# Reading the interface between a minibinder and a hydrogenase maturation factor

Target, a Ni,Fe-hydrogenase maturation factor from Acidianus, possibly a single domain: MKSVQVCALGYFYQGDYSIPLDAARELRNHNINVMDISLGAIKAASFLQIISPNSLLILTSEKRGNKELRIYRPTIDRDSVMGWTDITMGMRGYFMDIDSFISAAGSLGALPEDTTVFECEAEKTEGIGLSEWGRHCLQEMVDRVLSFIESPQ

Starting minibinder, 73 residues: GREELIRLFERLVEEEDSELPLIFLMMARAGYPPRRILRAVDDFIKRADPEDRKVLEKIRRELRAFIERTGAP

Structure prediction before any mutation:
């Protein structure tokens, strides 16, 4: 079993944006340690910098316009601190979208080269509970995380 | 050195009820030299509301004092 730090970036009470938090709960039932980075993205990035994992998997939801589970390796820019200043100052409510988190955390040296994102499309964006799509994507996300940990690429 | 710079920001994190010092602590740990961190602090000040500006100005004063005391680049 490969050592991978798993993180969840999600939001309660915003429909399908809660998928990563639900996934984290289910993965913990499989004895997988999932760090919740939603309530303190800057503090979470600081902790990632300290523990310096070799491999990082981020679970999230975002509205991109296509119903799918997206799996990708983000571009990490380690040379620009100034480009994320507006993002971090404007998002100080401890809530960052995945793009903002990658930009800020990456420029601060908190993300390893081996970083992968699993991202569900967020169809329902308000209220408690997942859409029918969200429930489907949640299950797919959990299944893919379990496979990823057994045979990471 | 860098260890002393890190300890400076660790103290500021403890003292301030704000996440702002933590950002600059991360820069120190990532190996940014003190004067480059100072430029980042100055850029944050340009965008800051009054509460954040107060914290950032304290950070700037402490960092300037550190640079002057140590001669760090």
């Amino acid at each position: 079993m490969k050592s991978v730090q798993v993180c969840a970036l999600g939001y309660f009470y915003q429909g399908d944006y809660s998928i990563p938090l639900d996934a984290a709960r289910e993965l913990r039932n499989h004895n997988i340690n999932v760090m919740d980075i939603s309530l303190g993205a800057i503090k979470a990035a600081s902790f990632l910098q300290i523990i310096s994992p070799n491999s990082l998997l981020i679970l999230t939801s975002e509205k991109r316009g296509n119903k799918e589970l997206r799996i990708y390796r983000p571009t990490i820019d380690r040379d620009s601190v100034m480009g994320w200043t507006d993002i971090t100052m404007g998002m100080r409510g401890y809530f960052m979208d995945i793009d903002s988190f990658i930009s800020a955390a990456g420029s601060l040296g908190a993300l390893p080269e081996d970083t992968t994102v699993f991202e569900c499309e967020a169809e329902k964006t308000e209220g408690i509970g997942l859409s029918e799509w969200g429930r489907h994507c949640l299950q797919e996300m959990v299944d893919r995380v379990l496979s990823f940990i057994e045979s990471p690429q | 050195g860098r260890e002393e710079l890190i300890r400076l920001f660790e103290r500021l994190v403890e003292e301030e009820d704000s996440e702002l010092p933590l950002i600059f602590l991360m820069m120190a740990r990532a190996g940014y030299p003190p004067r480059r961190i100072l430029r980042a602090v100055d850029d944050f000040i340009k965008r800051a509301d009054p509460e954040d500006r107060k914290v950032l100005e304290k950070i700037r004063r402490e960092l300037r004092a550190f640079i002057e005391r140590t001669g760090a680049p």

The target site includes helical stretches around Ile42–Ile50, Trp84–Arg92 and Gly106–Leu108, and loops around Arg78–Gly83 and Gly109–Ala110. The binder faces it mainly with helices 2 and 3. All structures here are predictions, and the binding outcomes are computed from them rather than measured.

Each variant makes replacements in the current lead, the best binder so far, and is compared with it.

## Variant 1

Problem: How does p.Met26Phe in helix 2 affect the starting design?

Solution: The variant is predicted to bind far worse. Met26 nestles against target Ala45, Ser46, Gln49 and Leu108, with a backbone hydrogen bond to Gln49. With Phe, no reliable pose emerges. This recess may suit a flexible chain better than a rigid ring.

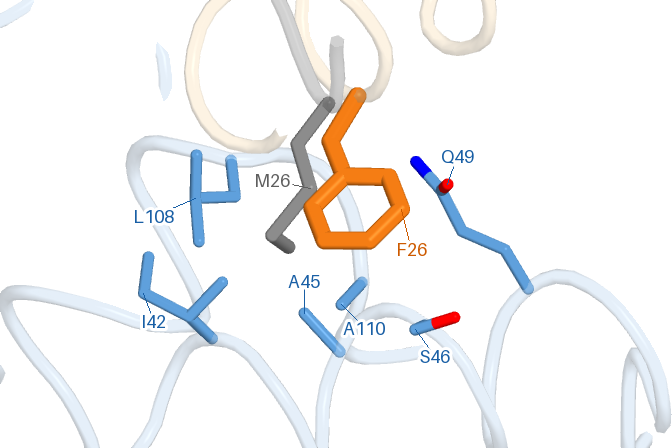
The p.Met26Phe replacement, old side chain gray and new orange, with target residues including Ala45, Gln49 and Leu108 in blue. These views use one predicted model apiece and draw its polar contacts as dashes; only those that persist from model to model count as bonds in the text.

## Variant 2

Problem: What follows from combining p.Met26Gln with p.Phe44Val?

Solution: The pair badly underperforms in silico, leaving the pose uncertain. Gln brings a polar amide to Met26's recess, while Val shrinks a helix 3 residue that lies against target Trp84, Thr85 and Met89. Either could weaken the packing.

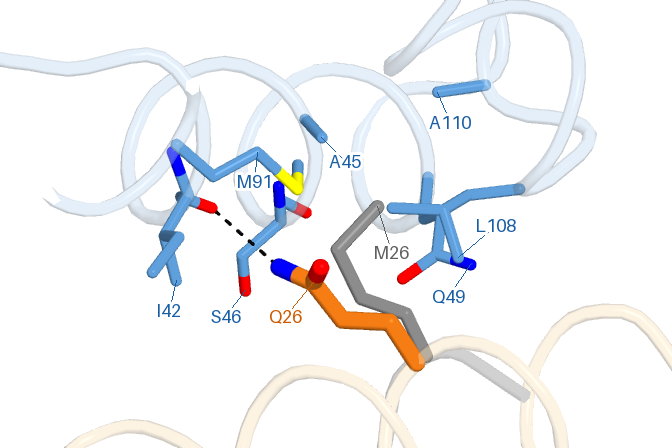
The p.Met26Gln replacement near target Ile42, Gln49 and Leu108.

## Variant 3

Problem: How do p.Arg39Tyr and p.Asp43Pro in helix 3 fare together?

Solution: They make a poorer predicted binder. Both original residues only graze target Met82, and neither newcomer keeps a consistent contact. So small a change in contacts explains little. Proline may disturb the helix, but its effect is not isolated.

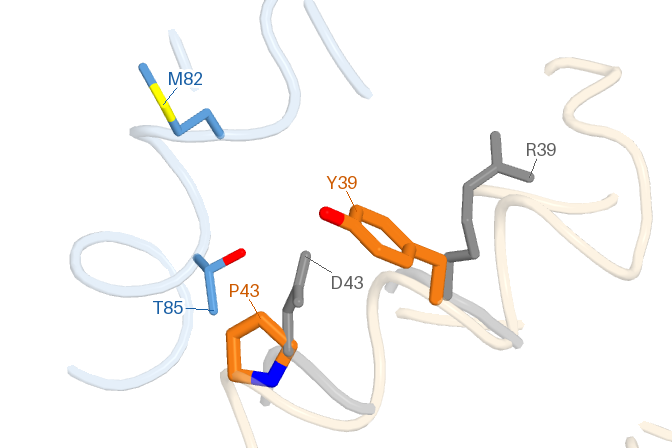
The p.Arg39Tyr and p.Asp43Pro replacements with target Met82 and Thr85.

## Variant 4

Problem: What happens with p.Leu22Phe plus p.Arg47Met?

Solution: Predicted binding is worse, and the binder's placement becomes unclear. Leu22 in helix 2 rests on target Ile42, Lys43 and Ser46. Arg47 in helix 3 touches target Thr85 and forms a salt bridge with Asp86. Added bulk, lost charge or both could be responsible.

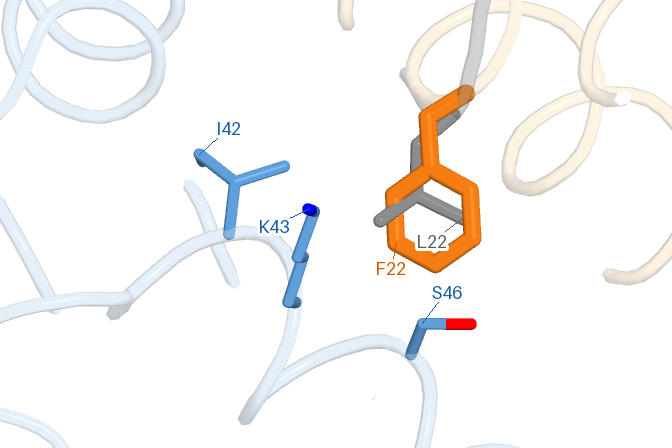
The p.Leu22Phe replacement beside target Ile42, Lys43 and Ser46.

## Variant 5

Problem: What is the effect of p.Met27Phe with p.Ala40Lys?

Solution: The combination is predicted to destabilize the complex severely, and no dependable pose results. Met27 in helix 2 contacts target Val81, and Ala40 in helix 3 brushes target Met82. Both replacements add bulk, possibly crowding this target loop.

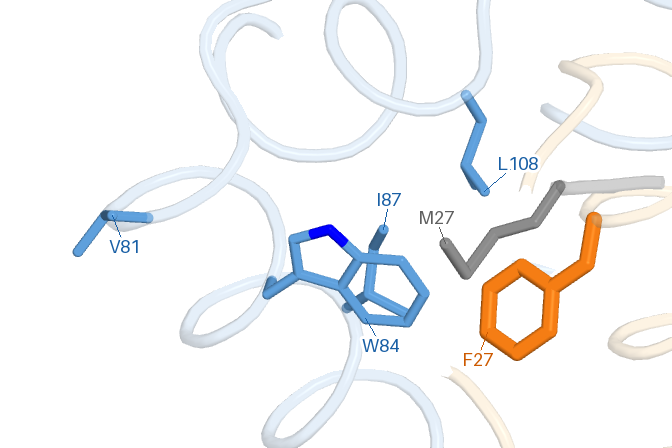
The p.Met27Phe replacement with target Val81, Trp84, Ile87 and Leu108.

## Variant 6

Problem: What does the charge reversal p.Arg36Glu in helix 3 do?

Solution: The variant performs about the same in silico and is not kept. Arg36 only skims target Asp79, and Glu makes no lasting contact. In this pose, the position seems too peripheral for its charge to matter much.

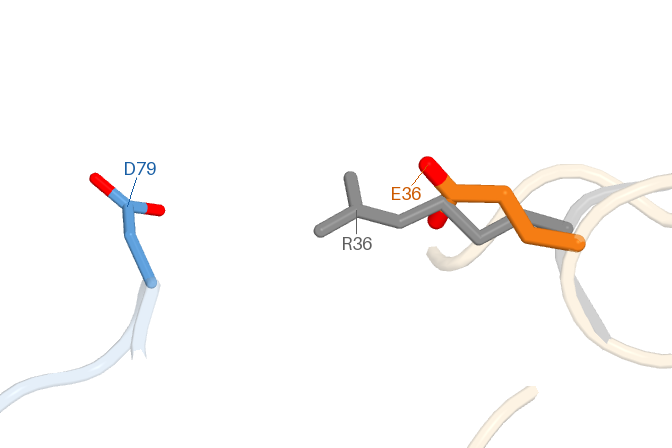
The p.Arg36Glu replacement and target Asp79.

## Variant 7

Problem: How does p.Met27Gln fare on its own?

Solution: It outperforms the starting design in silico and becomes the current lead. Where Met lies on target Val81, Gln lies against Met82 and Leu108, and the pose shifts. Binder Glu19 gains a salt bridge to target Lys43 and contact with Met91, while binder Leu20 reaches target Trp84. Binder Leu22 and Ile23 leave target Ile42. A slender chain with a polar tip may suit the loop edge, though the gain could come from the wider rearrangement.

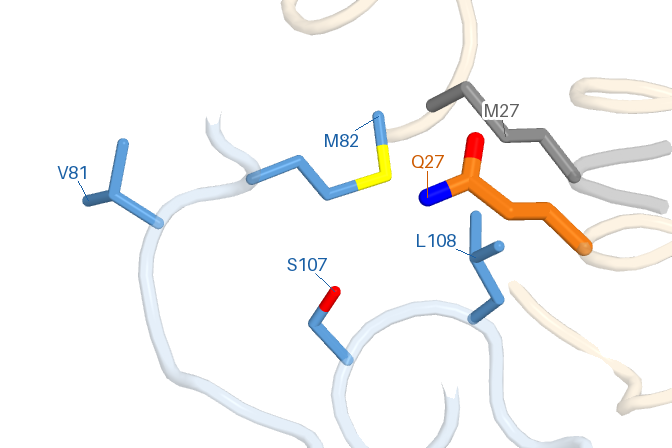
The p.Met27Gln replacement among target Val81, Met82, Ser107 and Leu108.

## Variant 8

Problem: How does the current lead respond to p.Met26Tyr and p.Phe44Arg?

Solution: It becomes a much poorer predicted binder, without a well-defined pose. Tyr puts a ring into Met26's recess, as Phe does in variant 1. Arg brings charge to the spot where Phe44 now meets target Met82 and Trp84. Both are plausible causes.

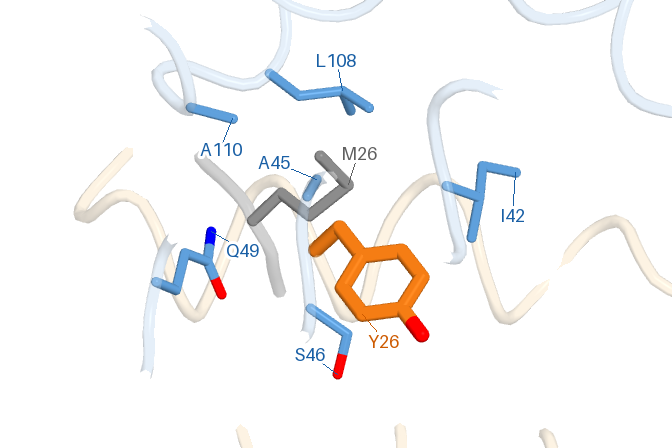
The p.Met26Tyr replacement near target Ala45, Ser46, Gln49 and Leu108.

## Variant 9

Problem: What comes of pairing p.Arg29Ala with p.Phe44Ile?

Solution: Predicted binding falls sharply, and the pose is unresolved. Arg29 in helix 2 stretches along target Gln49 and Ile50, a reach Ala lacks. Ile stays hydrophobic but gives up Phe44's flat face against target Met82 and Trp84. The two effects cannot be separated.

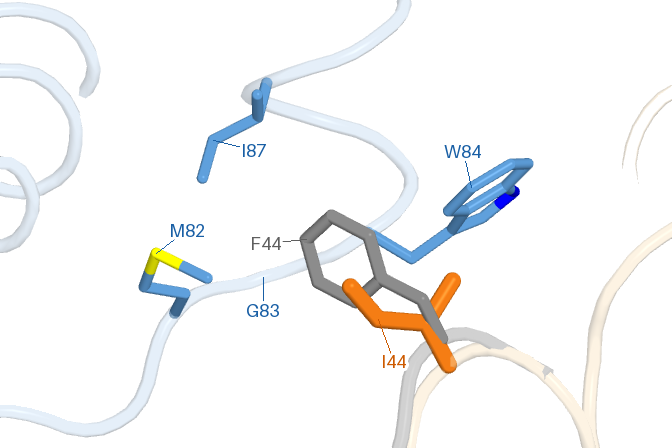
The p.Phe44Ile replacement, with the variant laid onto the earlier design's pose, beside target Met82, Gly83, Trp84 and Ile87.

## Variant 10

Problem: What do p.Gln27Met and p.Phe44Trp do together?

Solution: The variant underperforms in silico, in a shifted pose. Position 27 trades target Met82 and Leu108 for Trp84, while position 44 moves from target Met82 and Trp84 to Thr88 and Met89. Binder Leu20 loses target Trp84. Undoing the replacement from variant 7 could account for the decline, so the larger ring is not necessarily at fault.

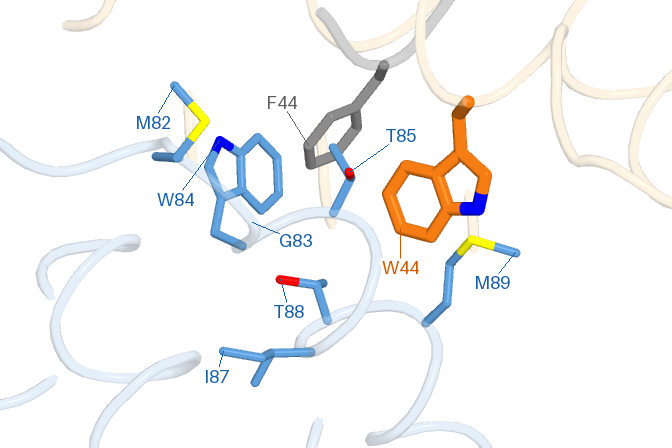
The p.Phe44Trp replacement with target Met82, Trp84, Thr88 and Met89.

## Variant 11

Problem: How does p.Leu56Ala in helix 4 change the prediction?

Solution: The variant is predicted to bind worse. Leu56 touches target Trp84, whereas Ala has no persistent contact. The pose moves, parting binder Leu20 from Trp84 and binder Glu19 and Leu22 from target Met91. Leu56 probably helps enclose the tryptophan ring.

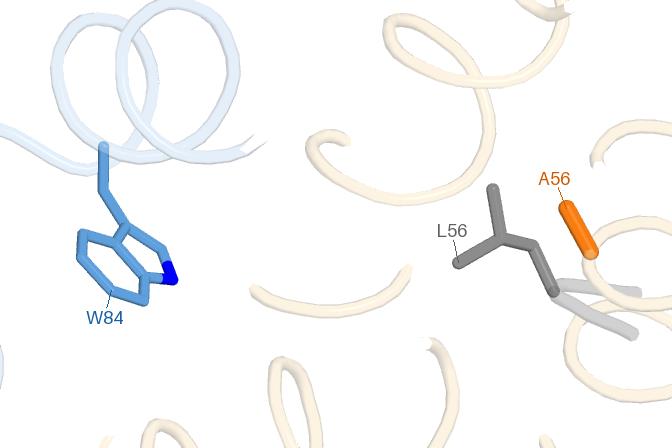
The p.Leu56Ala replacement and target Trp84.

## Variant 12

Problem: What results from p.Glu19Phe with p.Arg47Asn?

Solution: This is a far poorer predicted binder. Phe19 in helix 2 contacts target Met91 and Arg92 but cannot keep Glu19's salt bridge to target Lys43. Asn47, like Arg47, touches target Trp84. Farther away, binder Ala30 loses its packing against target Gly109, as Tyr32 does against target Arg78 and Leu108. The missing charge pair may matter, although neither replacement is tested alone.

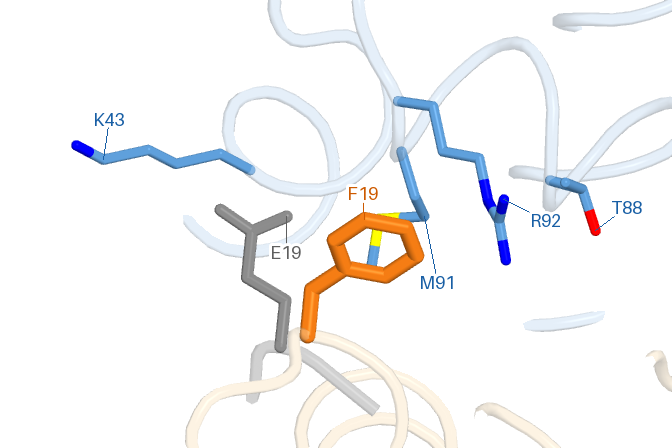
The p.Glu19Phe replacement near target Lys43, Met91 and Arg92.

## Variant 13

Problem: What is the outcome of p.Leu20Lys in helix 2?

Solution: It is predicted to destabilize the complex greatly, with no trustworthy pose. Leu20 sits against target Trp84. Lys swaps a branched hydrophobic group for a charged chain, which likely covers the ring less well and may be repelled by nearby target Arg92.

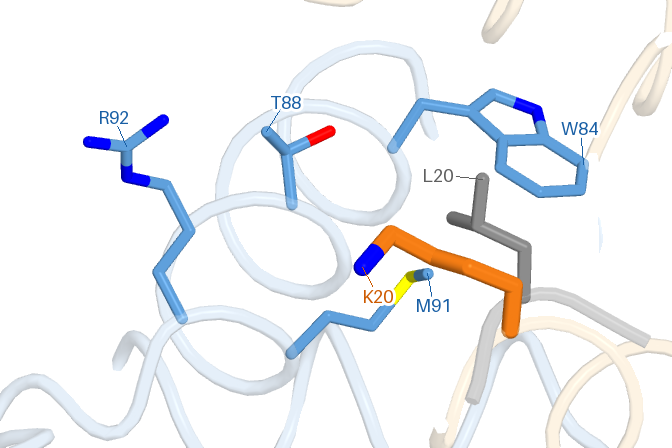
The p.Leu20Lys replacement with target Trp84, Thr88, Met91 and Arg92.

## Variant 14

Problem: How does p.Asp52Thr in helix 4 fare?

Solution: Predicted binding worsens. Asp52 touches target Trp84 and forms a salt bridge with target Arg92, and neutral Thr maintains neither contact. An acidic side chain appears useful at this edge of the site.

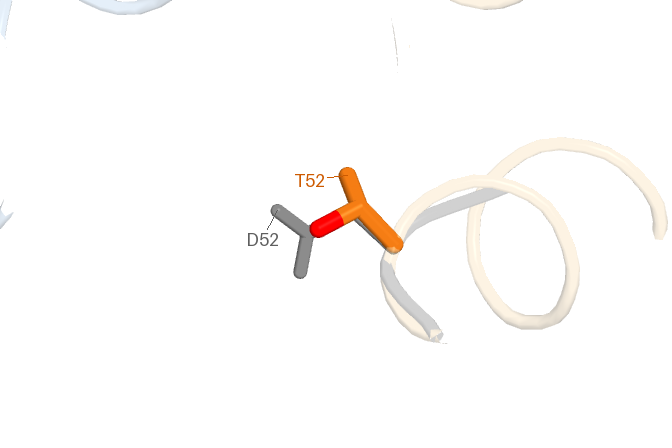
The p.Asp52Thr replacement, with the old binder laid onto the new pose and no target residue close enough to be drawn.

## Variant 15

Problem: What happens when p.Leu22Ile accompanies p.Gln27Arg?

Solution: The variant is predicted to bind far better and becomes the current lead. Ile22 keeps Leu22's contact with target Met91 but drops Ser46. Arg27 stays against target Met82 and Leu108 and adds a hydrogen bond to the backbone of Ser107. Binder Arg36 also gains contact with target Asp79, and binder Phe44 with target Gly83. Arginine's long stem and hydrogen-bonding tip plausibly suit the loop edge, but the credit belongs to the pair.

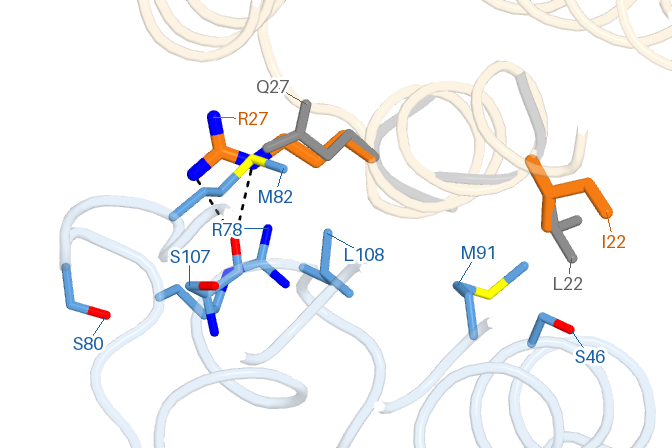
The p.Leu22Ile and p.Gln27Arg replacements with target Ser46, Met82, Met91, Ser107 and Leu108.

## Variant 16

Problem: What does p.Tyr32Asn do in the loop after helix 2?

Solution: It underperforms by a wide margin in silico, and the pose becomes doubtful. Tyr32 packs against target Arg78, Leu108 and Gly109 and hydrogen-bonds to the backbone of Arg78, Ser107 and Gly109. Asn can form hydrogen bonds too, but probably lacks the reach and surface needed here.

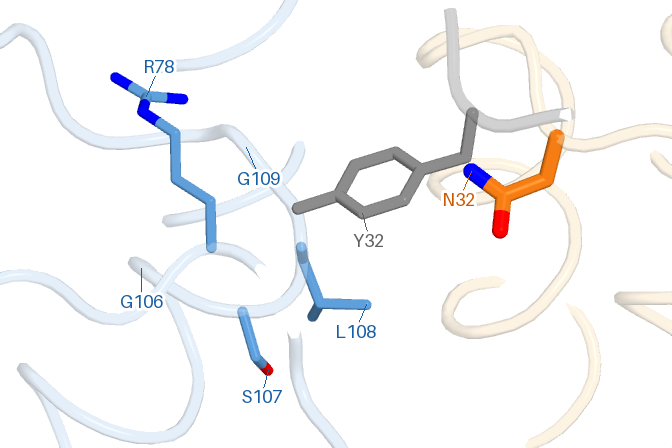
The p.Tyr32Asn replacement among target Arg78, Ser107, Leu108 and Gly109.

## Variant 17

Problem: How does the current lead respond to p.Leu20Ala?

Solution: Predicted binding is much worse, with no settled pose. Ala removes most of the side chain that meets target Trp84. Since both charged Lys and small Ala fare badly, the position seems to need hydrophobic bulk.

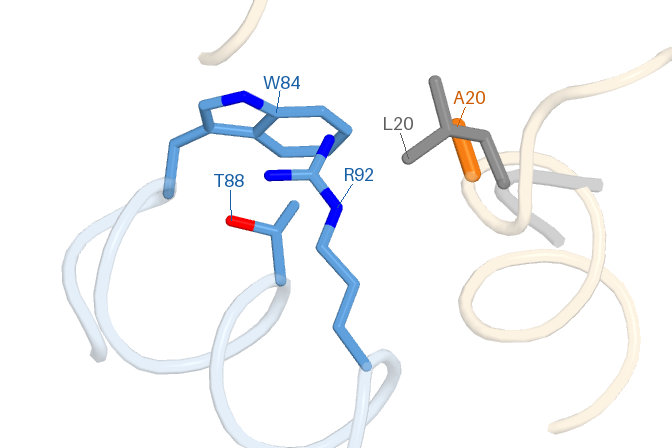
The p.Leu20Ala replacement near target Trp84, Thr88 and Arg92.

## Variant 18

Problem: What is the effect of p.Ala30Ser in helix 2?

Solution: The variant is a much poorer predicted binder. Ala30 tucks against target Gly109 and makes a backbone hydrogen bond to target Arg78. Ser instead hydrogen-bonds to target Gln49. Binder Leu20 loses target Trp84, and binder Glu19 and Ile22 lose target Met91, despite new contacts elsewhere. The hydroxyl may draw the helix into a less favorable position.

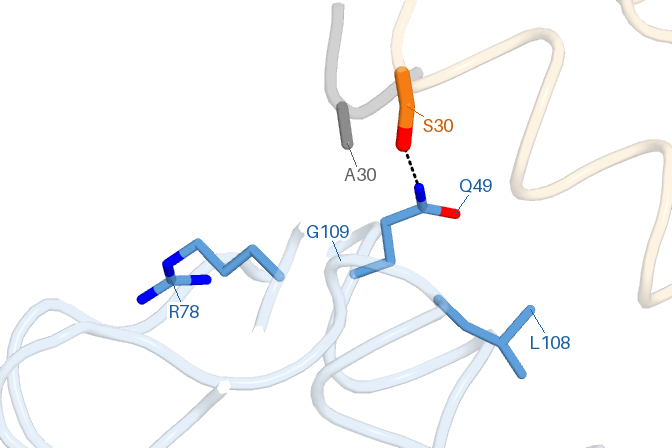
The p.Ala30Ser replacement with target Gln49, Arg78, Leu108 and Gly109.

## The final design

Variant 15 is the best overall. It carries p.Leu22Ile and p.Met27Arg relative to the start, and is a far better predicted binder with a confidently modelled interface.

Final sequence: GREELIRLFERLVEEEDSELPIIFLMRARAGYPPRRILRAVDDFIKRADPEDRKVLEKIRRELRAFIERTGAP

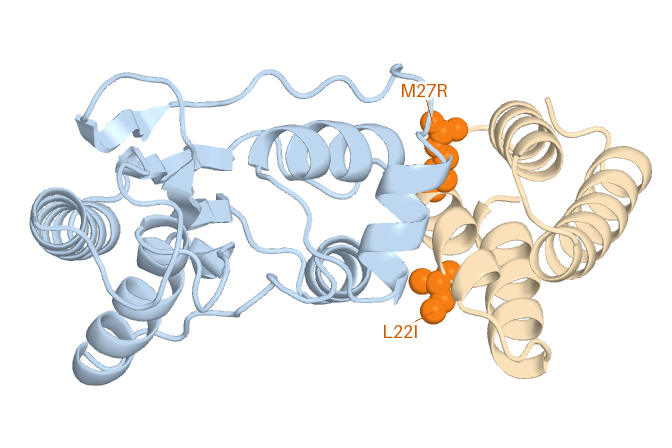
The whole final complex, target pale blue and binder pale orange, with the side chains that differ from the start as orange spheres.

## What this target wants

The predictions favor hydrophobic cover for target Trp84, supplied by binder Leu20, Phe44 and Leu56. Evidence is strongest for Leu20, since Phe44 is only ever replaced alongside another residue. Along helix 2, binder Ile22 and Ile23 meet target Met91, and flexible Met26 occupies the recess by target Ala45, Gln49 and Leu108.

At the target loops, the favored arrangement is a long, polar-tipped side chain at binder position 27, a small nonpolar Ala30, and Tyr32 for both packing and hydrogen bonds to the target backbone. Acidic binder Glu19 and Asp52 pair with target Arg92 in the final model, with direct support for Asp52. Binder Arg36 ends up in a salt bridge with target Asp79, although reversing its charge makes little difference in the starting design.

The predictions argue against a ring at binder position 26, a small or charged residue at 20, shortening 32 or 56, adding a hydroxyl at 30, and removing the acid at 52.